The target was a bacterial DUF4143 domain-containing protein, with the sequence: MAGPLFESLVTLTVRVAAQVHRARIGHLRTSRGDREIDLVVEGLDGQVVAIEVKLSATVGDADVRHLLWLRDQMPDDVADLVVVTTGKYAYRRPDGVAVIPLGLLGA

The starting binder was a nanobody, numbered sequentially along its chain: EVQLVESGGGLVQPGGSLRLSCAASGFTLSSYAMSWVRQAPGKGLEWIGRINTKDIIFYNPSLESLVTISRDNSKNTLYLQMNSLRAEDTATYYCARVAPGGPIFSHEGLDYWGQGTTVTVSS

A model of the two together, with the target as the first chain:
Amino acid sequence: MAGPLFESLVTLTVRVAAQVHRARIGHLRTSRGDREIDLVVEGLDGQVVAIEVKLSATVGDADVRHLLWLRDQMPDDVADLVVVTTGKYAYRRPDGVAVIPLGLLGA
Amino acid sequence: EVQLVESGGGLVQPGGSLRLSCAASGFTLSSYAMSWVRQAPGKGLEWIGRINTKDIIFYNPSLESLVTISRDNSKNTLYLQMNSLRAEDTATYYCARVAPGGPIFSHEGLDYWGQGTTVTVSS
């Protein structure tokens, strides 16, 4: 049960931040259902930040595969790729994906 | 001439399902991003979702578990599958073509609209 509650908290946090910054949010699926991204935030310039949510402090390659796929599909439209975690420290992976703990999103 | 014609609306019981269709003519559907939008009685427009030319679909997060957008290129037709319908889903549903450069998560930037099809969810 912790996973769905964590995802709901992240979604609420992102929605509140998007409203403050007048950004729009959405959810992404492919028509075949083989790719899914939890949250996509669109700024006023039309650039998007794609966000996956993981109930863990660690991020492996499997956790970022749909984000990297989206960057490959829409390279001119994607400003950043993010995984939100339960960890303590923000960092950037060698592939460019930002890892941000939930506790740092609202601060 | 570009035309979009929605169909499949009607009266449905709460918990029911409907599939709406949007027949396109005057252009190749798969060459454009397309959107579904709805308007409940007395309310503003609510964006439902958008399918781009690579079949990547962006949804309003409030509706993503209830709707599925698809298209059939051989029939030049866009679809909106709706499940577990509630009284608050009562609305006129429109399909529309996305003008180049328009925002993704919005009913803005839509250049051609259908006439709409009405869905009423009521016991």
């Amino acid at each position: 049960m912790a996973g769905p509650l964590f995802e709901s908290l992240v979604t609420l946090t992102v929605r509140v931040a998007a409203q403050v910054h007048r950004a729009r949010i959405g959810h992404l699926r492919t028509s075949r259902g083989d790719r899914e991204i939890d949250l996509v935030v669109e700024g006023l310039d039309g650039q998007v930040v794609a966000i996956e949510v993981k109930l863990s402090a660690t991020v492996g390659d499997a956790d970022v595969r749909h984000l990297l796929w989206l960057r490959d599909q829409m390279p001119d439209d994607v400003a950043d790729l993010v995984v939100v975690t339960t960890g303590k420290y923000a960092y950037r992976r060698p592939d460019g994906v930002a890892v941000i703990p939930l506790g740092l999103l609202g601060a | 001439e570009v035309q979009l014609v929605e169909s499949g609306g009607g009266l449905v019981q709460p918990g029911g399902s409907l599939r709406l269709s949007c027949a396109a003519s005057g252009f190749t559907l798969s060459s454009y991003a397309m959107s579904w939008v709805r308007q409940a009685p007395g309310k503003g427009l609510e964006w439902i979702g958008r399918i781009n030319t690579k079949d990547i679909i962006f949804y309003n997060p409030s509706l993503e578990s209830l709707v599925t957008i698809s298209r059939d290129n051989s029939k030049n037709t866009l679809y909106l599958q709706m499940n577990s319908l509630r009284a608050e889903d009562t609305a006129t549903y429109y399909c529309a073509r996305v003008a180049p450069g328009g925002p993704i998560f919005s009913h803005e930037g839509l250049d051609y609209w259908g006439q709409g099809t009405t869905v009423t969810v009521s016991s």

Binding was never measured; all structures and outcomes here are computed predictions.

The first step combined the binder swaps K54L and Y59N in CDR2 with F105N in CDR3. On the target, K54 had hydrogen-bonded to the Q73 backbone, Y59 had engaged H27 and R29, and F105 had covered R24, I25, G26, V40 and E42. For the binder carrying these swaps, predicted association was strongly disfavored relative to the starting design, which remained the baseline. No reliable binding geometry emerged. Replacing aromatic rings with small amides plausibly removed much of the packing.

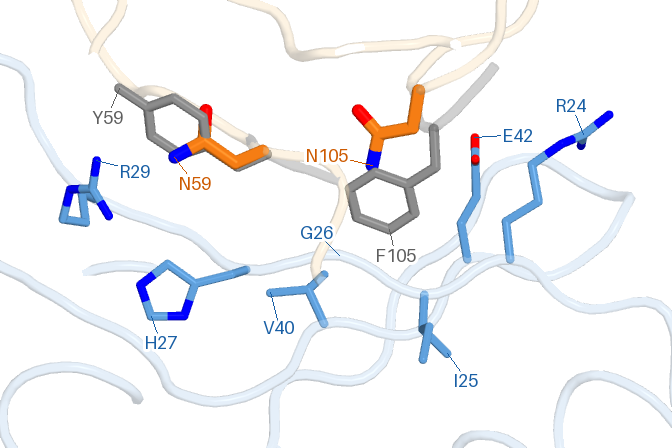
F105N and Y59N are laid onto the earlier pose beside target R24, G26, H27, R29 and E42, with old side chains gray, new ones orange and target residues blue. In every panel, a dashed line is a polar contact in that particular model; only those that persist from model to model count as bonds in the text.

Next came D55Y, I56N and P103Y. D55 had paired backbones with target S31, I56 had nestled against target L28, W69, Q73 and M74, and P103 had grazed target R24 and E42. The verdict was a probable large impairment, and the binder could not be placed with confidence. A polar asparagine would suit the largely hydrophobic surroundings of I56 poorly, although the tyrosines may have contributed.

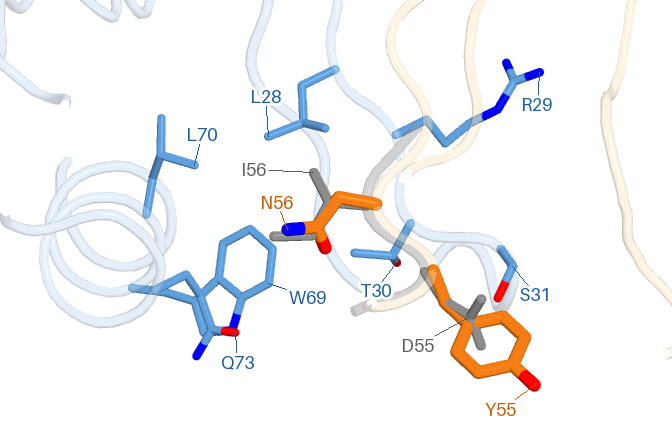
I56N and D55Y are shown with target L28, S31, W69 and Q73.

I57Y, Y59Q and F105R followed. I57 and Y59 had formed backbone hydrogen bonds with the target strand at R29 and H27, while F105 lay farther along it. Judged against the baseline, the variant's predicted hold was far looser. Its contacts were uncertain, but arginine at 105 would bring positive charge toward target R24 while giving up a ring's packing.

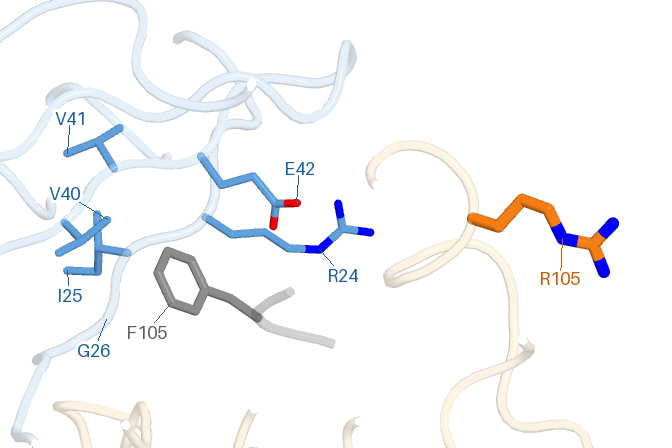
F105R is superimposed on the earlier pose near target R24, I25, G26, V40 and E42.

Another step paired P103E, at the fringe of target R24 and E42, with F105W, over the target's G26 and V40. Grafting these onto the baseline was predicted to loosen its grip. With no dependable pose, the cause stayed open: tryptophan may have been too bulky, or the glutamate repelled by target E42.

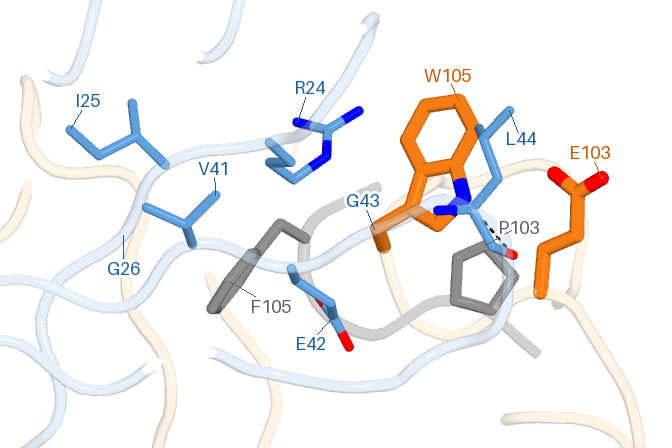
F105W and P103E appear beside target R24, I25, G26 and E42.

The swaps I57L, P103G and I104L altered the side chain resting on target S31, the peripheral proline, and a residue packed against target E42. In this variant, the computed bond with the target was weaker than in the baseline. The complex was poorly defined. Glycine may have made CDR3 more flexible, but its effect could not be separated from that of the leucines.

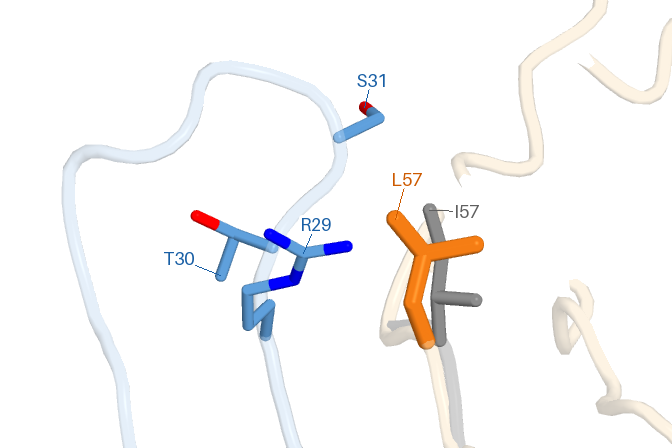
I57L is shown against target R29, T30 and S31.

K54H, I57Y and I104R changed residues that had met target Q73, R29 and S31, and E42, respectively. Predicted association was about on par with the baseline, which was kept. Y57 lay along target R29 through S31, and R104 formed salt bridges with target E42 and D77 and a hydrogen bond to the G46 backbone. H54, however, lost the link to target Q73, and binder D55, I56 and F58 also shed contacts. Gains in one place apparently offset losses in another.

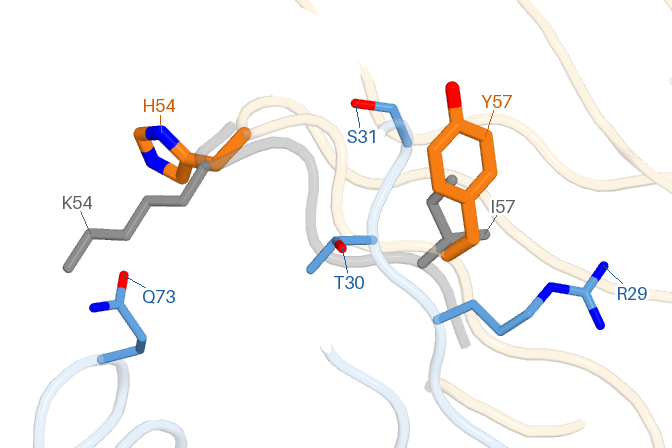
I57Y and K54H appear with target R29, T30, S31 and Q73.

The next step introduced I56F, Y59H and S106E, where the old side chains had touched the target's W69 patch, R29 and R24, respectively. The result was a probable severe impairment, with no trustworthy arrangement of the partners. Glutamate seems a natural match for R24, so crowding by F56 or reduced packing at 59 may have outweighed any attraction.

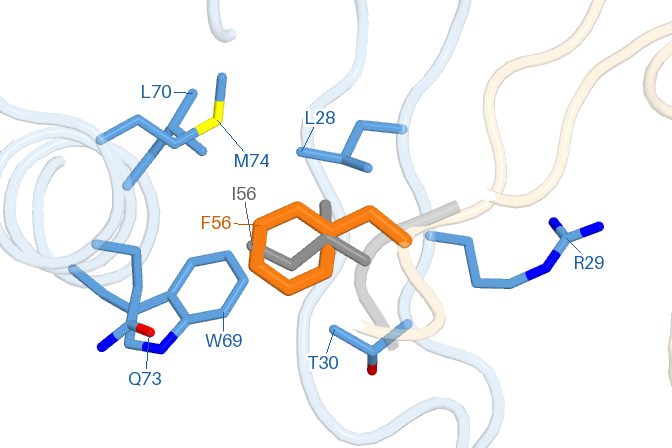
I56F is shown among target L28, W69, L70, Q73 and M74.

I57T, F58I and Y59E rewrote the CDR2 stretch paired with target H27 and R29, from which F58 had reached target L28 and M74. Against the baseline, the modelled hold was much looser. New contacts could not be assigned, but losing neighboring aromatic rings probably stripped away packing that supported the backbone pairing.

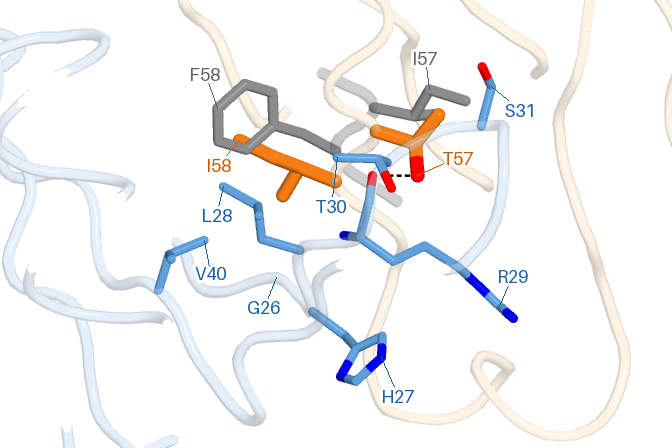
F58I and I57T are drawn with target G26 through S31 and V40.

I57M and I104F replaced the isoleucines lying against target S31 and E42. Grafting them onto the baseline improved its predicted grip, and this variant became the new baseline. Both positions kept their backbone hydrogen bonds, while M57 added contact with target T30 and F104 reached target V48, M74 and D77. Broader packing by the ring is a plausible cause, though neither swap was tested alone. The gain came despite lost hydrogen bonds from D55 to target S31 and from Y59 to target R29.

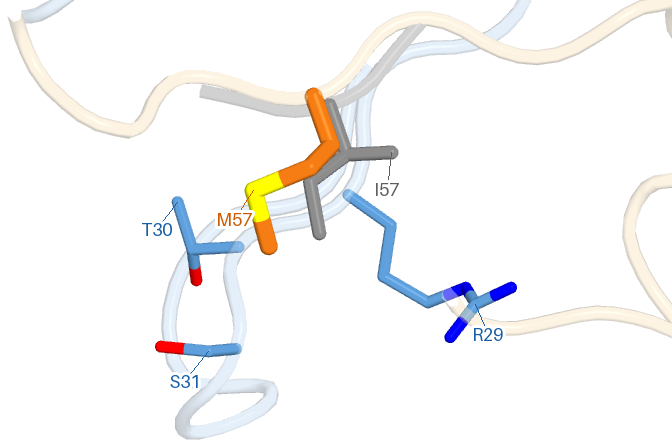
I57M is shown beside target R29, T30 and S31.

On that background came I56L and M57L. I56 had touched target L28, W69, Q73 and M74, and M57 target T30 and S31. The variant's bond with the target was predicted to be weaker than the baseline's. L57 retained its neighbors and some hydrogen bonds returned elsewhere, but L56 lost target L28 and Q73. Since leucine and isoleucine differ only in branching, this suggests that the patch reads shape as well as hydrophobicity.

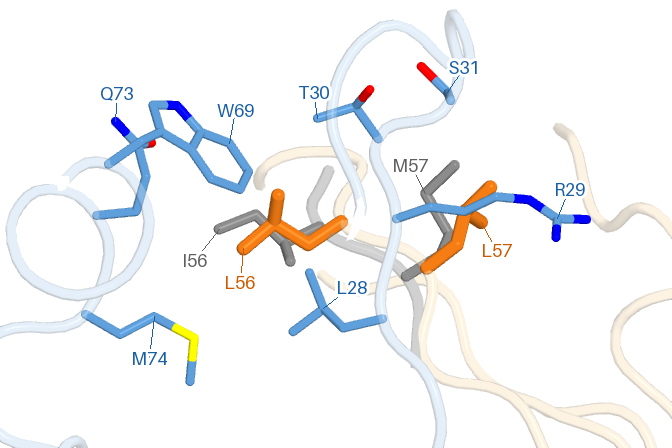
M57L and I56L appear with target L28 through S31, W69, Q73 and M74.

Y59S, P103R and S106D changed residues that had leaned on target R29, brushed target E42 and touched target R24, respectively. For this binder, computed association was disfavored relative to the baseline. R103 formed a salt bridge with target E42, and D106 another with target R24. Yet R103 also approached the like charge of R24, and S59 kept its backbone bond but no longer packed against R29. The new ion pairs seemingly did not repay the repulsion and lost packing.

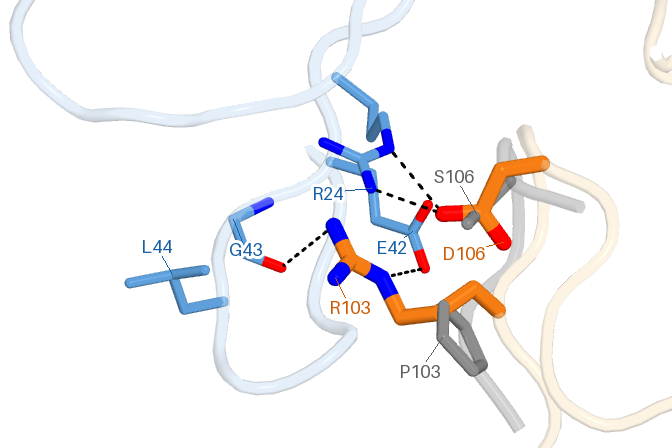
P103R and S106D are shown near target R24, E42, G43 and L44.

M57L was then paired with F58Q. The methionine had rested on target T30 and S31, the phenylalanine on target L28, V40 and M74. The outcome was a probable large impairment, without a credible pose. Glutamine would be a poor partner for those nonpolar side chains, although a cost from L57 could not be excluded.

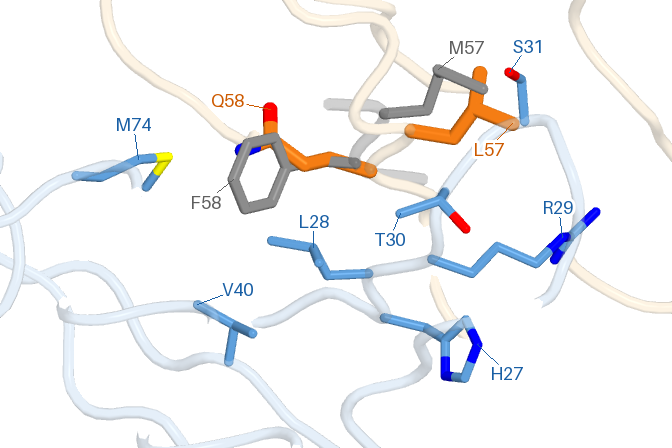
M57L and F58Q appear beside target H27 through S31, V40 and M74.

K54G and F58Y removed the side chain bonded to the target's Q73 backbone and added a hydroxyl to the ring facing target L28, V40 and M74. Judged against the baseline, the expected hold was far looser. G54 made no lasting contact, Y58 retained only L28, and binder I56 lost Q73 and M74. The hydroxyl may have been hard to bury, and losing the lysine's tether may have unsettled the same region.

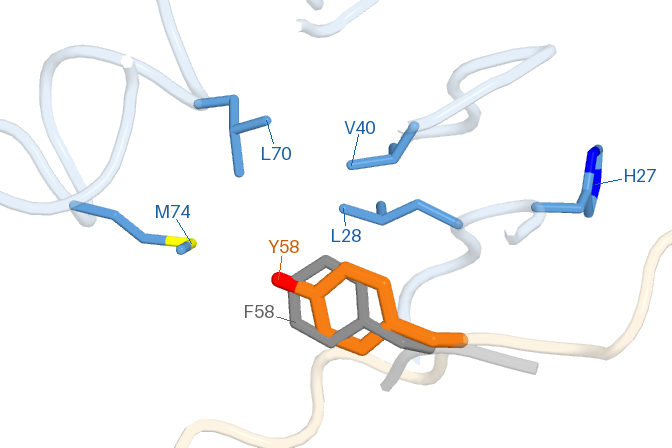
F58Y is shown among target H27, L28, V40, L70 and M74.

I56N, M57H and F105Y altered residues seated on the target's W69 patch, its T30–S31 loop and its surface around G26. Adding them to the baseline was predicted to loosen its grip greatly. No clear binding mode was found. As in other variants changing 56 or 105, a less suitable shape or greater polarity may have spoiled close packing.

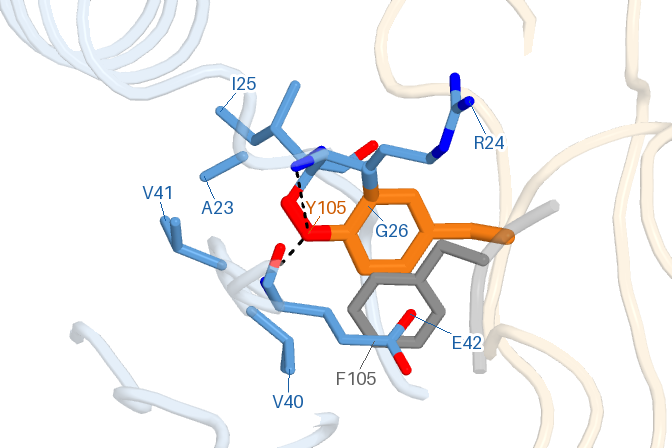
F105Y is drawn with target A23 through G26 and V40 through E42.

The following step joined L29I and S31D, at binder CDR1 positions without persistent target contact, to M57T, where methionine had touched target T30 and S31. In this variant, the predicted bond was stronger than in the baseline, and all three swaps were carried forward. T57 kept the backbone pairing with target R29 and added a side-chain hydrogen bond to that residue's backbone. A short hydroxyl-bearing side chain may suit this strand edge, although it had not rescued the earlier variant lacking F58 and Y59. The CDR1 residues still made no steady contact, but could have helped indirectly.

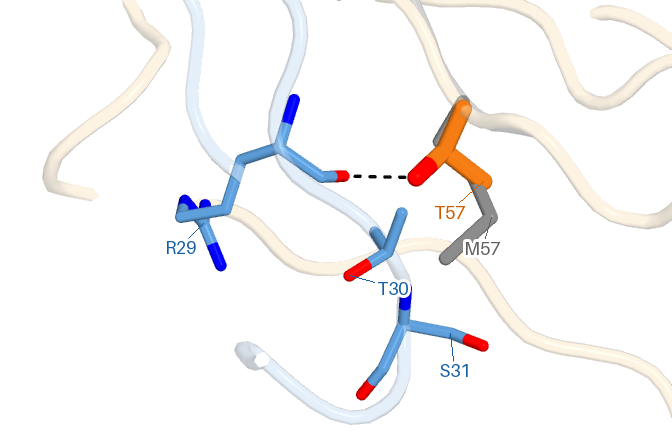
M57T is shown against target R29, T30 and S31.

N52D and Y59F came next. N52 had only skimmed target M74, while Y59 had paired with the target's H27 backbone and lain against R29. Predicted association was strongly disfavored relative to the new baseline. F59 preserved both interactions and D52 had no stable partner; elsewhere, binder F58 lost target V40, and binder T68 its hydrogen bond to target R29. These modest changes do not readily explain so large a decline.

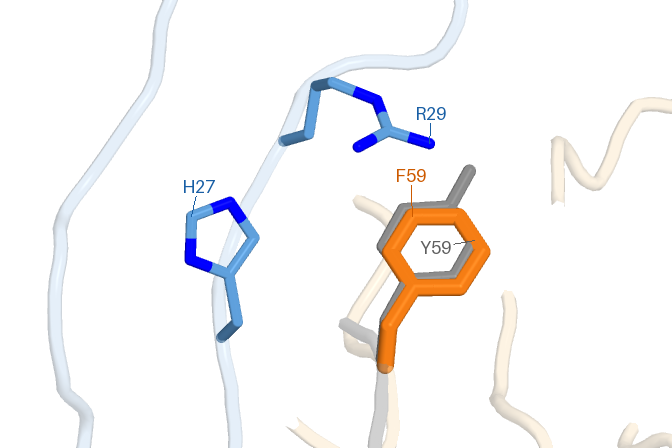
Y59F appears beside target H27 and R29.

K54R, F58M and Y59S replaced residues that had engaged the target's Q73 backbone, its L28, V40 and M74 cluster, and its H27 and R29. The verdict was a probable large impairment, and the binder's placement was unresolved. Although arginine kept the charge and methionine the hydrophobicity, the loss of both rings probably left too little well-shaped packing surface.

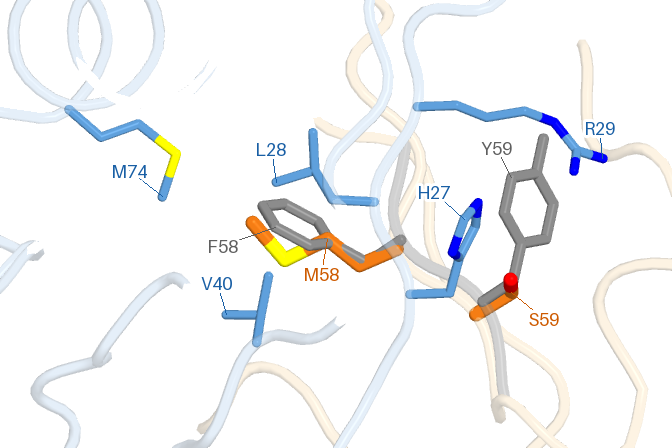
F58M and Y59S are shown with target H27, L28, R29, V40 and M74.

The best design overall carried L29I, S31D, I57T and I104F. Its interface was modelled with confidence, and it was predicted to bind far better than the start.

Its sequence was: EVQLVESGGGLVQPGGSLRLSCAASGFTISDYAMSWVRQAPGKGLEWIGRINTKDITFYNPSLESLVTISRDNSKNTLYLQMNSLRAEDTATYYCARVAPGGPFFSHEGLDYWGQGTTVTVSS

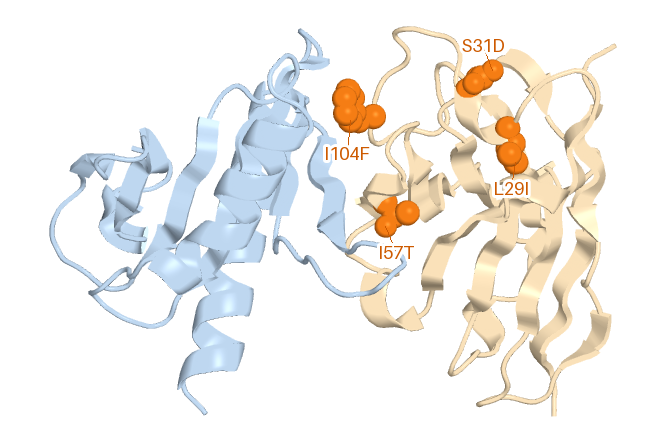
The final complex is shown with the target pale blue, the binder pale orange and the side chains that differ from the start as orange spheres.

The predictions favored a binder that paired its backbone at 57 and 59 with target R29 and H27, and flanked that pairing with fitted hydrophobic groups: isoleucine at 56 against target L28, W69 and M74, and phenylalanine at 58 against target L28, V40 and M74. The preferred design had lysine at 54, hydrogen-bonding threonine at 57 and tyrosine at 59. In CDR3, phenylalanines at 104 and 105 supplied broad packing while their backbones bonded to target E42, and E108 paired with target R24. Framework residues P61, E64, V67 and T68 extended the contact along the target strand.

Because swaps came in groups, individual preferences remain inferences. Still, the predictions argued against polar or reshaped side chains at 56, 58 and 105, against replacing Y59, and against giving up aromatic packing for peripheral salt bridges.